Side-chain swaps in a minibinder against a VOC domain-containing protein

The target was a VOC domain-containing protein from the Terrabacteria group.

Target sequence: MTVPALNSVAWFEFGTDQPEKVKEFYGELFDWRYVLNTNTPGVTYHSVMTPGAQQPTGGVWESEGKFPNYAIFHVLVQDVAATVKRAGELGAKVLMEPASDSAGFTFARLQDTAGNHFGVFSVPAP

Starting binder sequence: DTFEEDLEAVGGDADKAYQLLIDAFARMRAKYYDLYDEVFAELGDEYSDEVEEEFLKRWNAEYAR

Predicted starting complex, target first:
């Protein structure tokens, strides 16, 4: 079973007010498949299965028009806070500071020096 | 300390580990709904640059570590 390397693109994500259009378009173009996540009440989120993958590679979040539509990548890192600090030293803007969920996953959203948004995340420590 | 070690912690099933990751993304996006509902109640119910700026300000004040 392949586990993403640290500092690799480990997840991609759409946030969109038109998730059915997004799923249809990429499904028809690339044969992507989608699985509705039922474990998290109050949010509509589908994982994405790309051809040949044994595990989901990304997600589609239904934003209900409350958040700008986006398609970004997320990089798996060892330490989100350290990465955000280093990114700032390189000239990045921190859009969303490191924030953790109840299970210990940590996320941040950054803007690179060319204006592109991307995410970084870390998984819980053992 | 790797994702692979976390897989072993949950019984070595990659499907379970990736489900945890999916759940984490979804939980984080659920917090976006809650916060946007608060901002819309105060500033108006349409997306705008003003709404986005207020969302980011509140997000960072409330959820950032």

All structures and binding effects described here were predicted by computation rather than measured.

The first mutant, Leu21Val/Tyr36Trp, reduced predicted binding relative to the starting binder, which remained the baseline. Both swaps lay in the binder's second helix, where Leu21 had rested against target Trp11, Phe105 and Phe121, and Tyr36 against target Lys66 and Phe67. The mutant could not be placed reliably on the target, so its contacts were unknown. Valine may have been too short, or tryptophan too bulky.

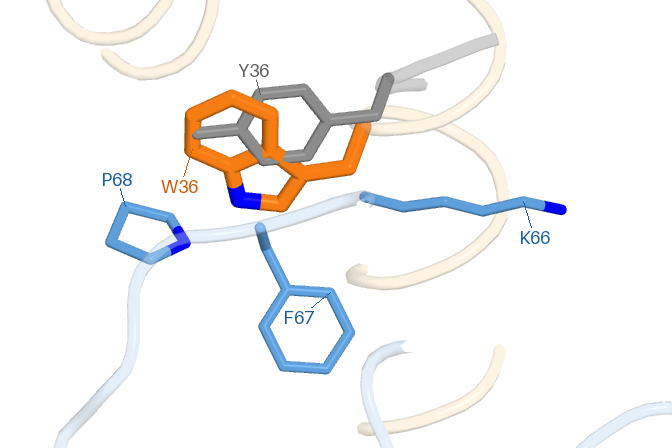
Binder swap Tyr36Trp, with the old side chain in gray, the new one in orange, and target Lys66, Phe67 and Pro68 in blue. The close-ups each come from a single predicted structure, whose polar contacts are dashed; the text follows the consensus of the predictions, so the two can differ.

Ala24Leu/Phe55Tyr also reduced predicted binding. In the baseline, Ala24 of the second helix sat against target Phe105 and Phe107, while Phe55 of the third met target Phe67 and Met96. Leucine may have crowded a space suited to a methyl group, but the modelled complex was too uncertain to show what either new side chain did.

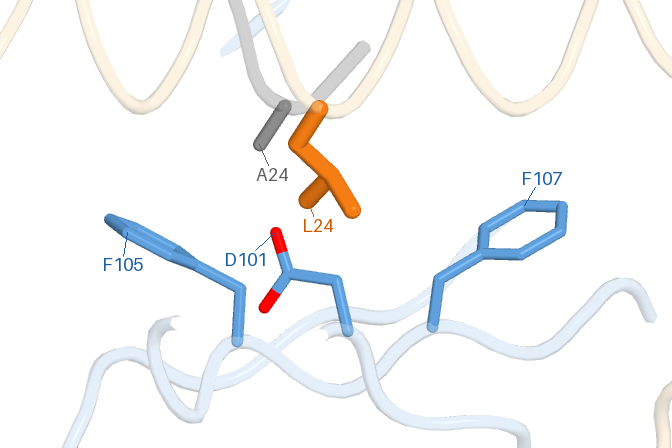
Binder swap Ala24Leu beside target Asp101, Phe105 and Phe107.

With Asp1Pro/Tyr33Leu, predicted binding was greatly improved, and this mutant became the baseline. Neither residue at the binder's N-terminus kept a steady hold on the target. In the second helix, Tyr33 had lain against target Gly42, Val43, Trp61, Ser63 and Glu64, hydrogen bonding to Trp61 and the Glu62 backbone. Leucine gave up those bonds and settled against target Val43, Trp61, Ser63 and Lys66. A compact nonpolar side chain may have fitted this patch better, although the two swaps were not tested separately.

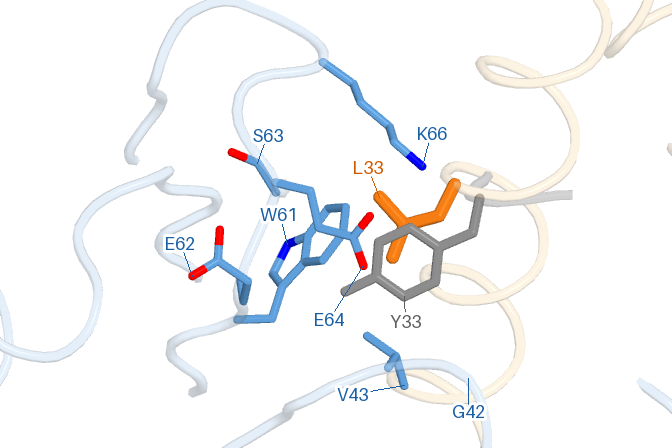
Binder swap Tyr33Leu among target Gly42, Val43, Trp61, Glu62, Ser63, Glu64 and Lys66.

Phe25Ile/Phe55Glu sharply reduced predicted binding. Binder Phe25, midway along the second helix, had nestled among the rings of target Trp11, Tyr45, His74, Phe107 and Phe121, and isoleucine no longer reached His74 or Phe121. Glutamate at binder position 55 lost the packing against target Met96 and only grazed Lys66. Each swap removed a ring from a largely nonpolar surface, so either could have been costly.

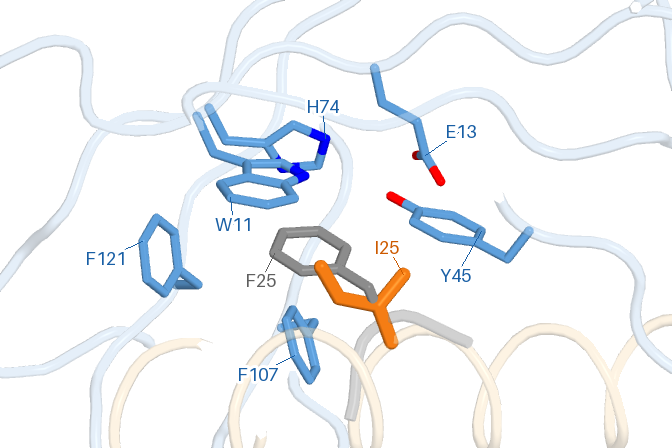
Binder swap Phe25Ile among target Trp11, Glu13, Tyr45, His74, Phe107 and Phe121.

For Leu20Ser/Asp37Glu, both in the second helix, predicted binding was reduced. Serine still touched target Phe105, but offered the ring less nonpolar surface than leucine had. Binder Asp37 had formed a salt bridge with target Lys66, which glutamate hardly met despite carrying the same charge. Its extra length may have put the carboxylate out of position.

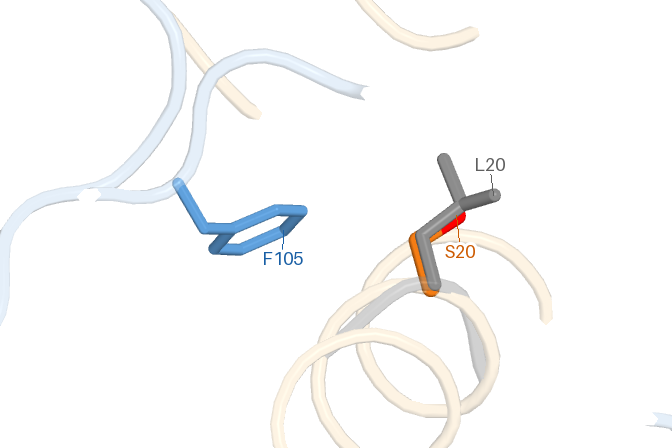
Binder swap Leu20Ser next to target Phe105.

The Asp15Leu/Leu56Trp mutant showed reduced predicted binding. Early in the second helix, Asp15 had hydrogen bonded to target Gln55, whereas leucine merely brushed target Val35, Ser47 and Pro56. In the third helix, tryptophan extended the contact of position 56 from target Met96 to Leu95 and Arg109 as well, but binder Phe55 left Met96. The broader contact perhaps failed to repay the lost hydrogen bond and the shifted packing.

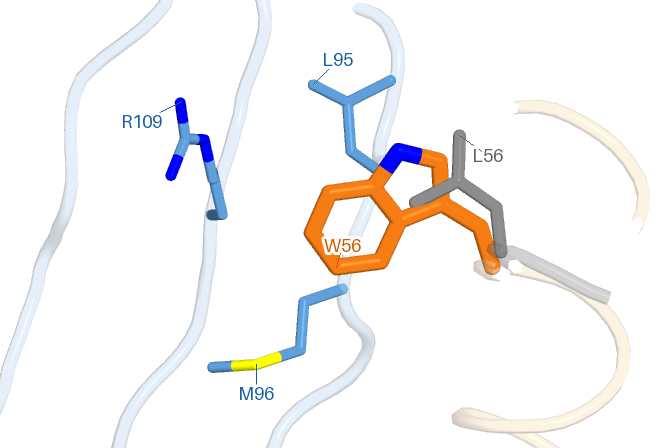
Binder swap Leu56Trp with target Leu95, Met96 and Arg109.

Asp6Phe/Arg65Gln improved predicted binding, and both swaps were carried forward. Neither old residue had a persistent target contact in the baseline. Phenylalanine in the first helix now reached target Phe105, Val123 and Pro124, a nonpolar patch better matched to a ring than to a carboxylate. At the binder's C-terminus, Gln65 hydrogen bonded to target Ser100 and paired its backbone with that of target Pro98. Either end of the binder, or both, could have supplied the gain.

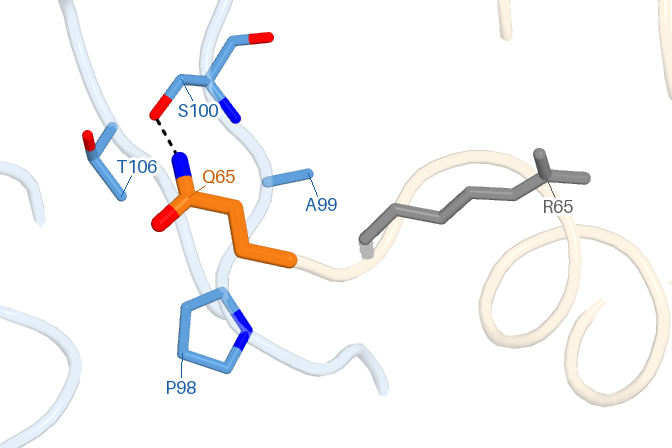
Binder swap Arg65Gln near target Pro98, Ala99, Ser100 and Thr106.

Asn60Ile/Gln65Phe reduced predicted binding compared with this new baseline. Binder Asn60, in the third helix, had hydrogen bonded to the backbone of target Leu95 and Glu97, while isoleucine could only lean on Glu97. Binder Phe65 spread over target Ala99, Ser100, Asp101 and Phe107, exchanging the glutamine's bonds for a backbone bond to target Ser102. The lost polar interactions may have been worth more than the added packing.

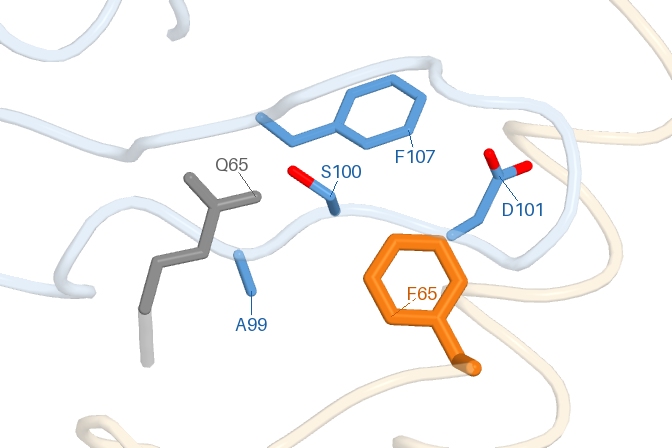
Binder swap Gln65Phe with target Ala99, Ser100, Asp101 and Phe107, the old binder overlaid on the new pose.

With Tyr36Phe/Phe55Tyr, predicted binding was reduced. The pair removed a hydroxyl from one ring and added one to another. Binder position 36 kept target Lys66 and Phe67, and position 55 kept target Met96 while gaining Phe67. Farther away, binder Gln65 lost its hydrogen bond to target Ser100, but the contacts at the swapped sites offered no clear explanation.

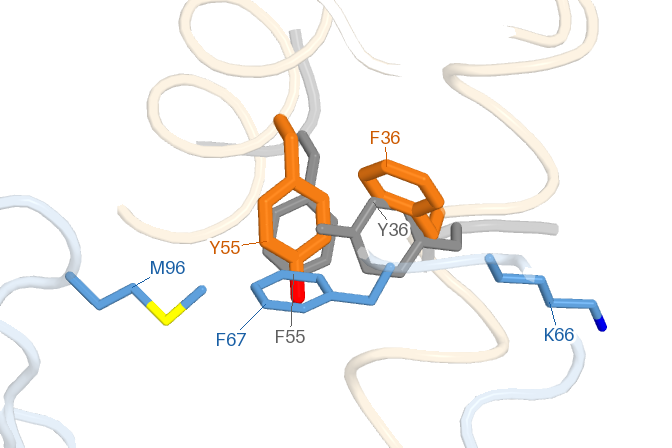
Binder swaps Tyr36Phe/Phe55Tyr with target Lys66, Phe67 and Met96.

Leu21Pro/Arg27Ile greatly reduced predicted binding. Proline retained only a trace of contact with target Phe105, where leucine had also engaged Trp11 and Phe121. Lacking an amide hydrogen, proline may also have distorted the second helix. Farther along that helix, isoleucine abolished the salt bridge from binder Arg27 to target Asp101 and scarcely reached target Thr40. Several contacts near the binder's N-terminus disappeared too.

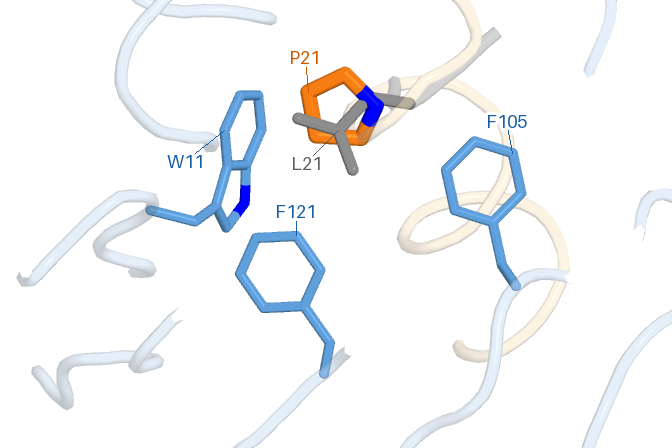
Binder swap Leu21Pro facing target Trp11, Phe105 and Phe121.

For Phe6Trp/Tyr32Glu, predicted binding was improved, making this mutant the baseline. Tryptophan covered the same target residues as phenylalanine had: Phe105, Val123 and Pro124. In the second helix, Tyr32 had touched target Trp61 and Met96, and glutamate kept only Met96. Nearby, binder Phe25 gained contact with target Glu13, and binder Ala30 with target Gly42. Removing the tyrosine ring may have let the helix settle differently, though the contacts did not establish which swap mattered.

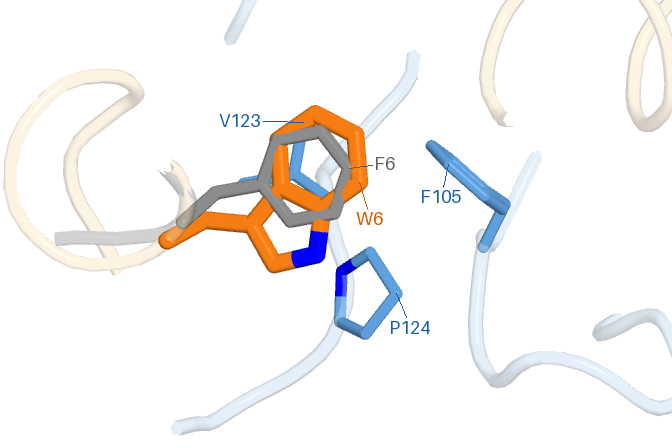
Binder swap Phe6Trp against target Phe105, Val123 and Pro124.

Trp6Phe/Phe40Met left predicted binding essentially unchanged, and the baseline was kept. Phenylalanine again met target Phe105, Val123 and Pro124, while methionine, late in the second helix, took over the contact of binder Phe40 with target Lys66. Both sites appeared to tolerate another sizeable nonpolar side chain that preserved the packing.

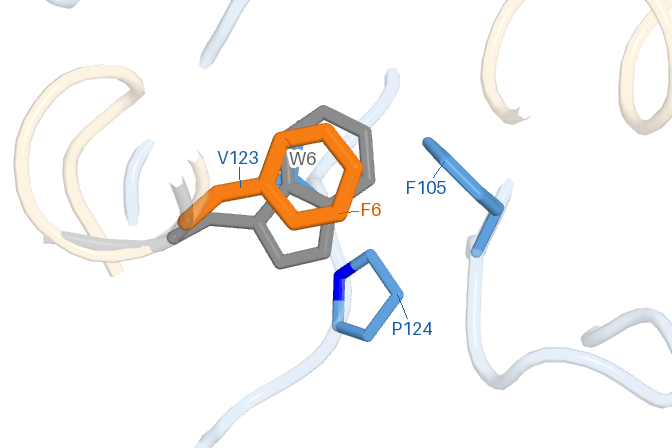
Binder swap Trp6Phe against target Phe105, Val123 and Pro124.

The Tyr36Phe/Ala64His mutant had reduced predicted binding. Binder Phe36 still lay against target Lys66 and Phe67, and histidine in the binder's tail touched target Glu97 as alanine had. Elsewhere, binder Phe25, Ala30 and Leu56 parted from target Glu13, Gly42 and Leu95, respectively. Tyr36Phe had now appeared in two unfavorable pairs, hinting that the hydroxyl mattered, although the local contacts did not show why.

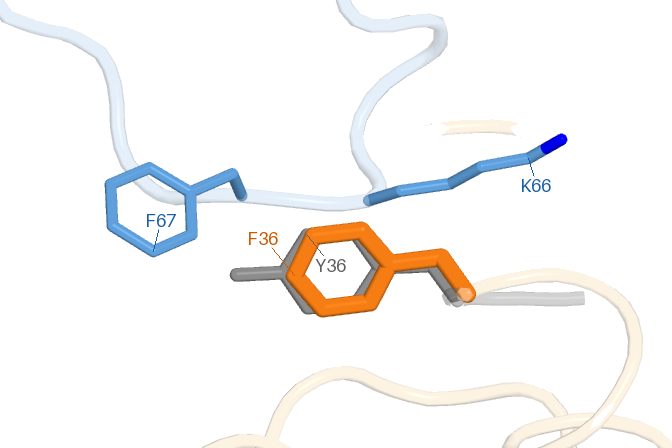
Binder swap Tyr36Phe beside target Lys66 and Phe67.

Tyr36Lys/Tyr63His reduced predicted binding as well. The new lysine touched target Phe67 and hydrogen bonded to the backbone of target Lys66. At the end of the third helix, histidine packed against target Ala99, where tyrosine had only skimmed Pro98 and Ala99. Losing the ring at binder position 36, or placing a positive charge near target Lys66, may have outweighed these additions. Binder Tyr47 also lost touch with target Phe67.

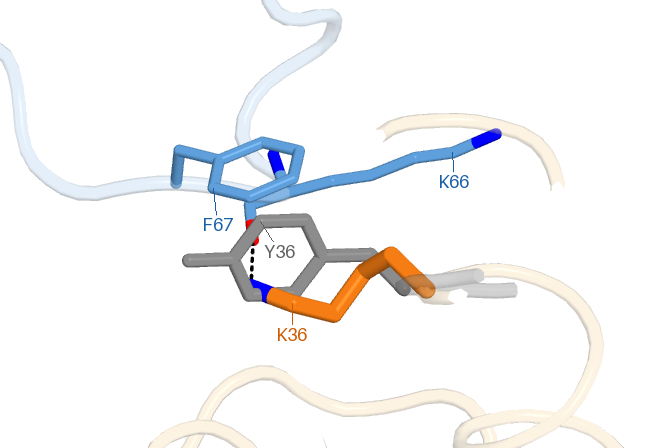
Binder swap Tyr36Lys beside target Lys66 and Phe67.

With Trp6Phe/Tyr63Phe, predicted binding stayed about the same, so the baseline stood. Binder position 6 kept its partners, and either ring at position 63 made only glancing contact with target Pro98 and Ala99. This second neutral return to Phe6 suggested that the earlier gain from Phe6Trp/Tyr32Glu owed more to the glutamate, though no mutant isolated it.

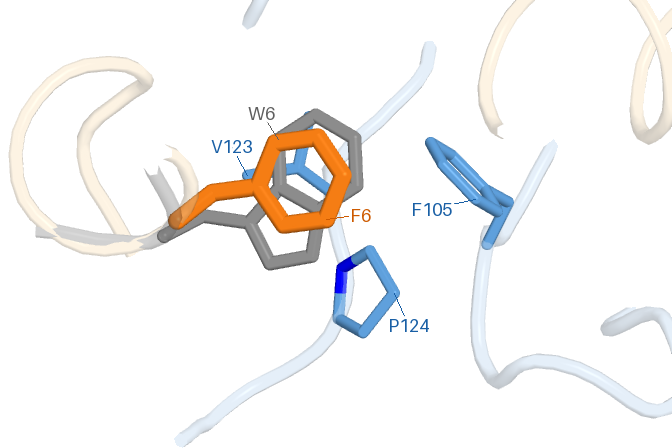
Binder swap Trp6Phe with target Phe105, Val123 and Pro124.

Phe40Ile/Ala64Val reduced predicted binding. Unlike phenylalanine or methionine, isoleucine at binder position 40 did not maintain contact with target Lys66, perhaps for lack of reach. Valine still touched target Glu97, but the adjacent binder Gln65 lost its backbone bond to target Pro98. As with histidine, extra bulk at position 64 may have been unwelcome.

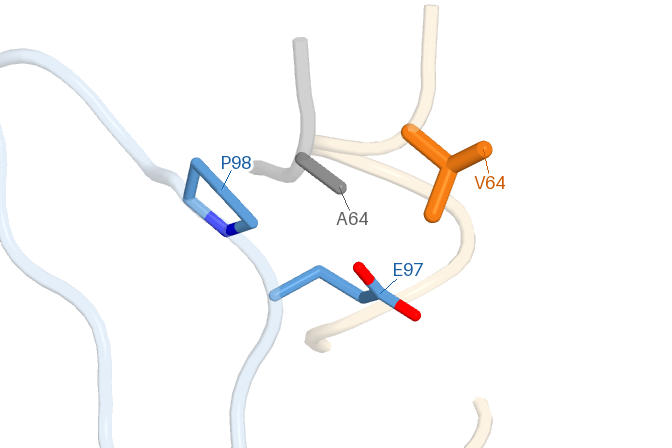
Binder swap Ala64Val near target Glu97 and Pro98.

The best design overall carried Asp1Pro/Asp6Trp/Tyr32Glu/Tyr33Leu/Arg65Gln. Its predicted binding was greatly improved over the start, and its interface was modelled with confidence.

Final binder sequence: PTFEEWLEAVGGDADKAYQLLIDAFARMRAKELDLYDEVFAELGDEYSDEVEEEFLKRWNAEYAQ

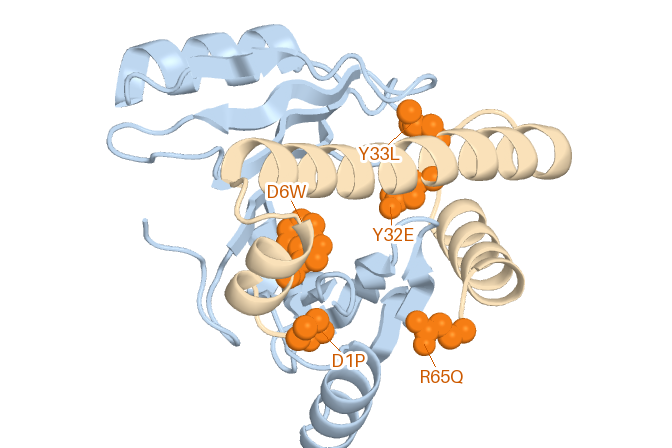
The whole final complex, with the target in pale blue, the binder in pale orange and the side chains that differ from the start as orange spheres.

Taken together, the predictions favored a binder whose second helix laid nonpolar side chains across the aromatic face of the target's strands. Binder Leu20, Leu21, Ile22, a small Ala24 and an aromatic Phe25 formed this core, with a compact Leu33 against target Val43 and Trp61. Beyond it, the favored binders had phenylalanine or tryptophan at position 6, glutamate at 32, tyrosine at 36, phenylalanine or methionine at 40, and phenylalanine at 55 against target Met96.

The predictions also favored keeping the surrounding polar pairs: salt bridges from binder Arg27 and Asp37 to target Asp101 and Lys66, and hydrogen bonds from binder Asp15, Asn60 and Gln65. Because swaps came in pairs, each single-site preference remained an inference. The changes to avoid, on this evidence, were shrinking the large core side chains, putting proline in the second helix, enlarging binder Ala24 or Ala64, replacing binder Tyr36 or Phe55, and trading those polar anchors for nonpolar bulk.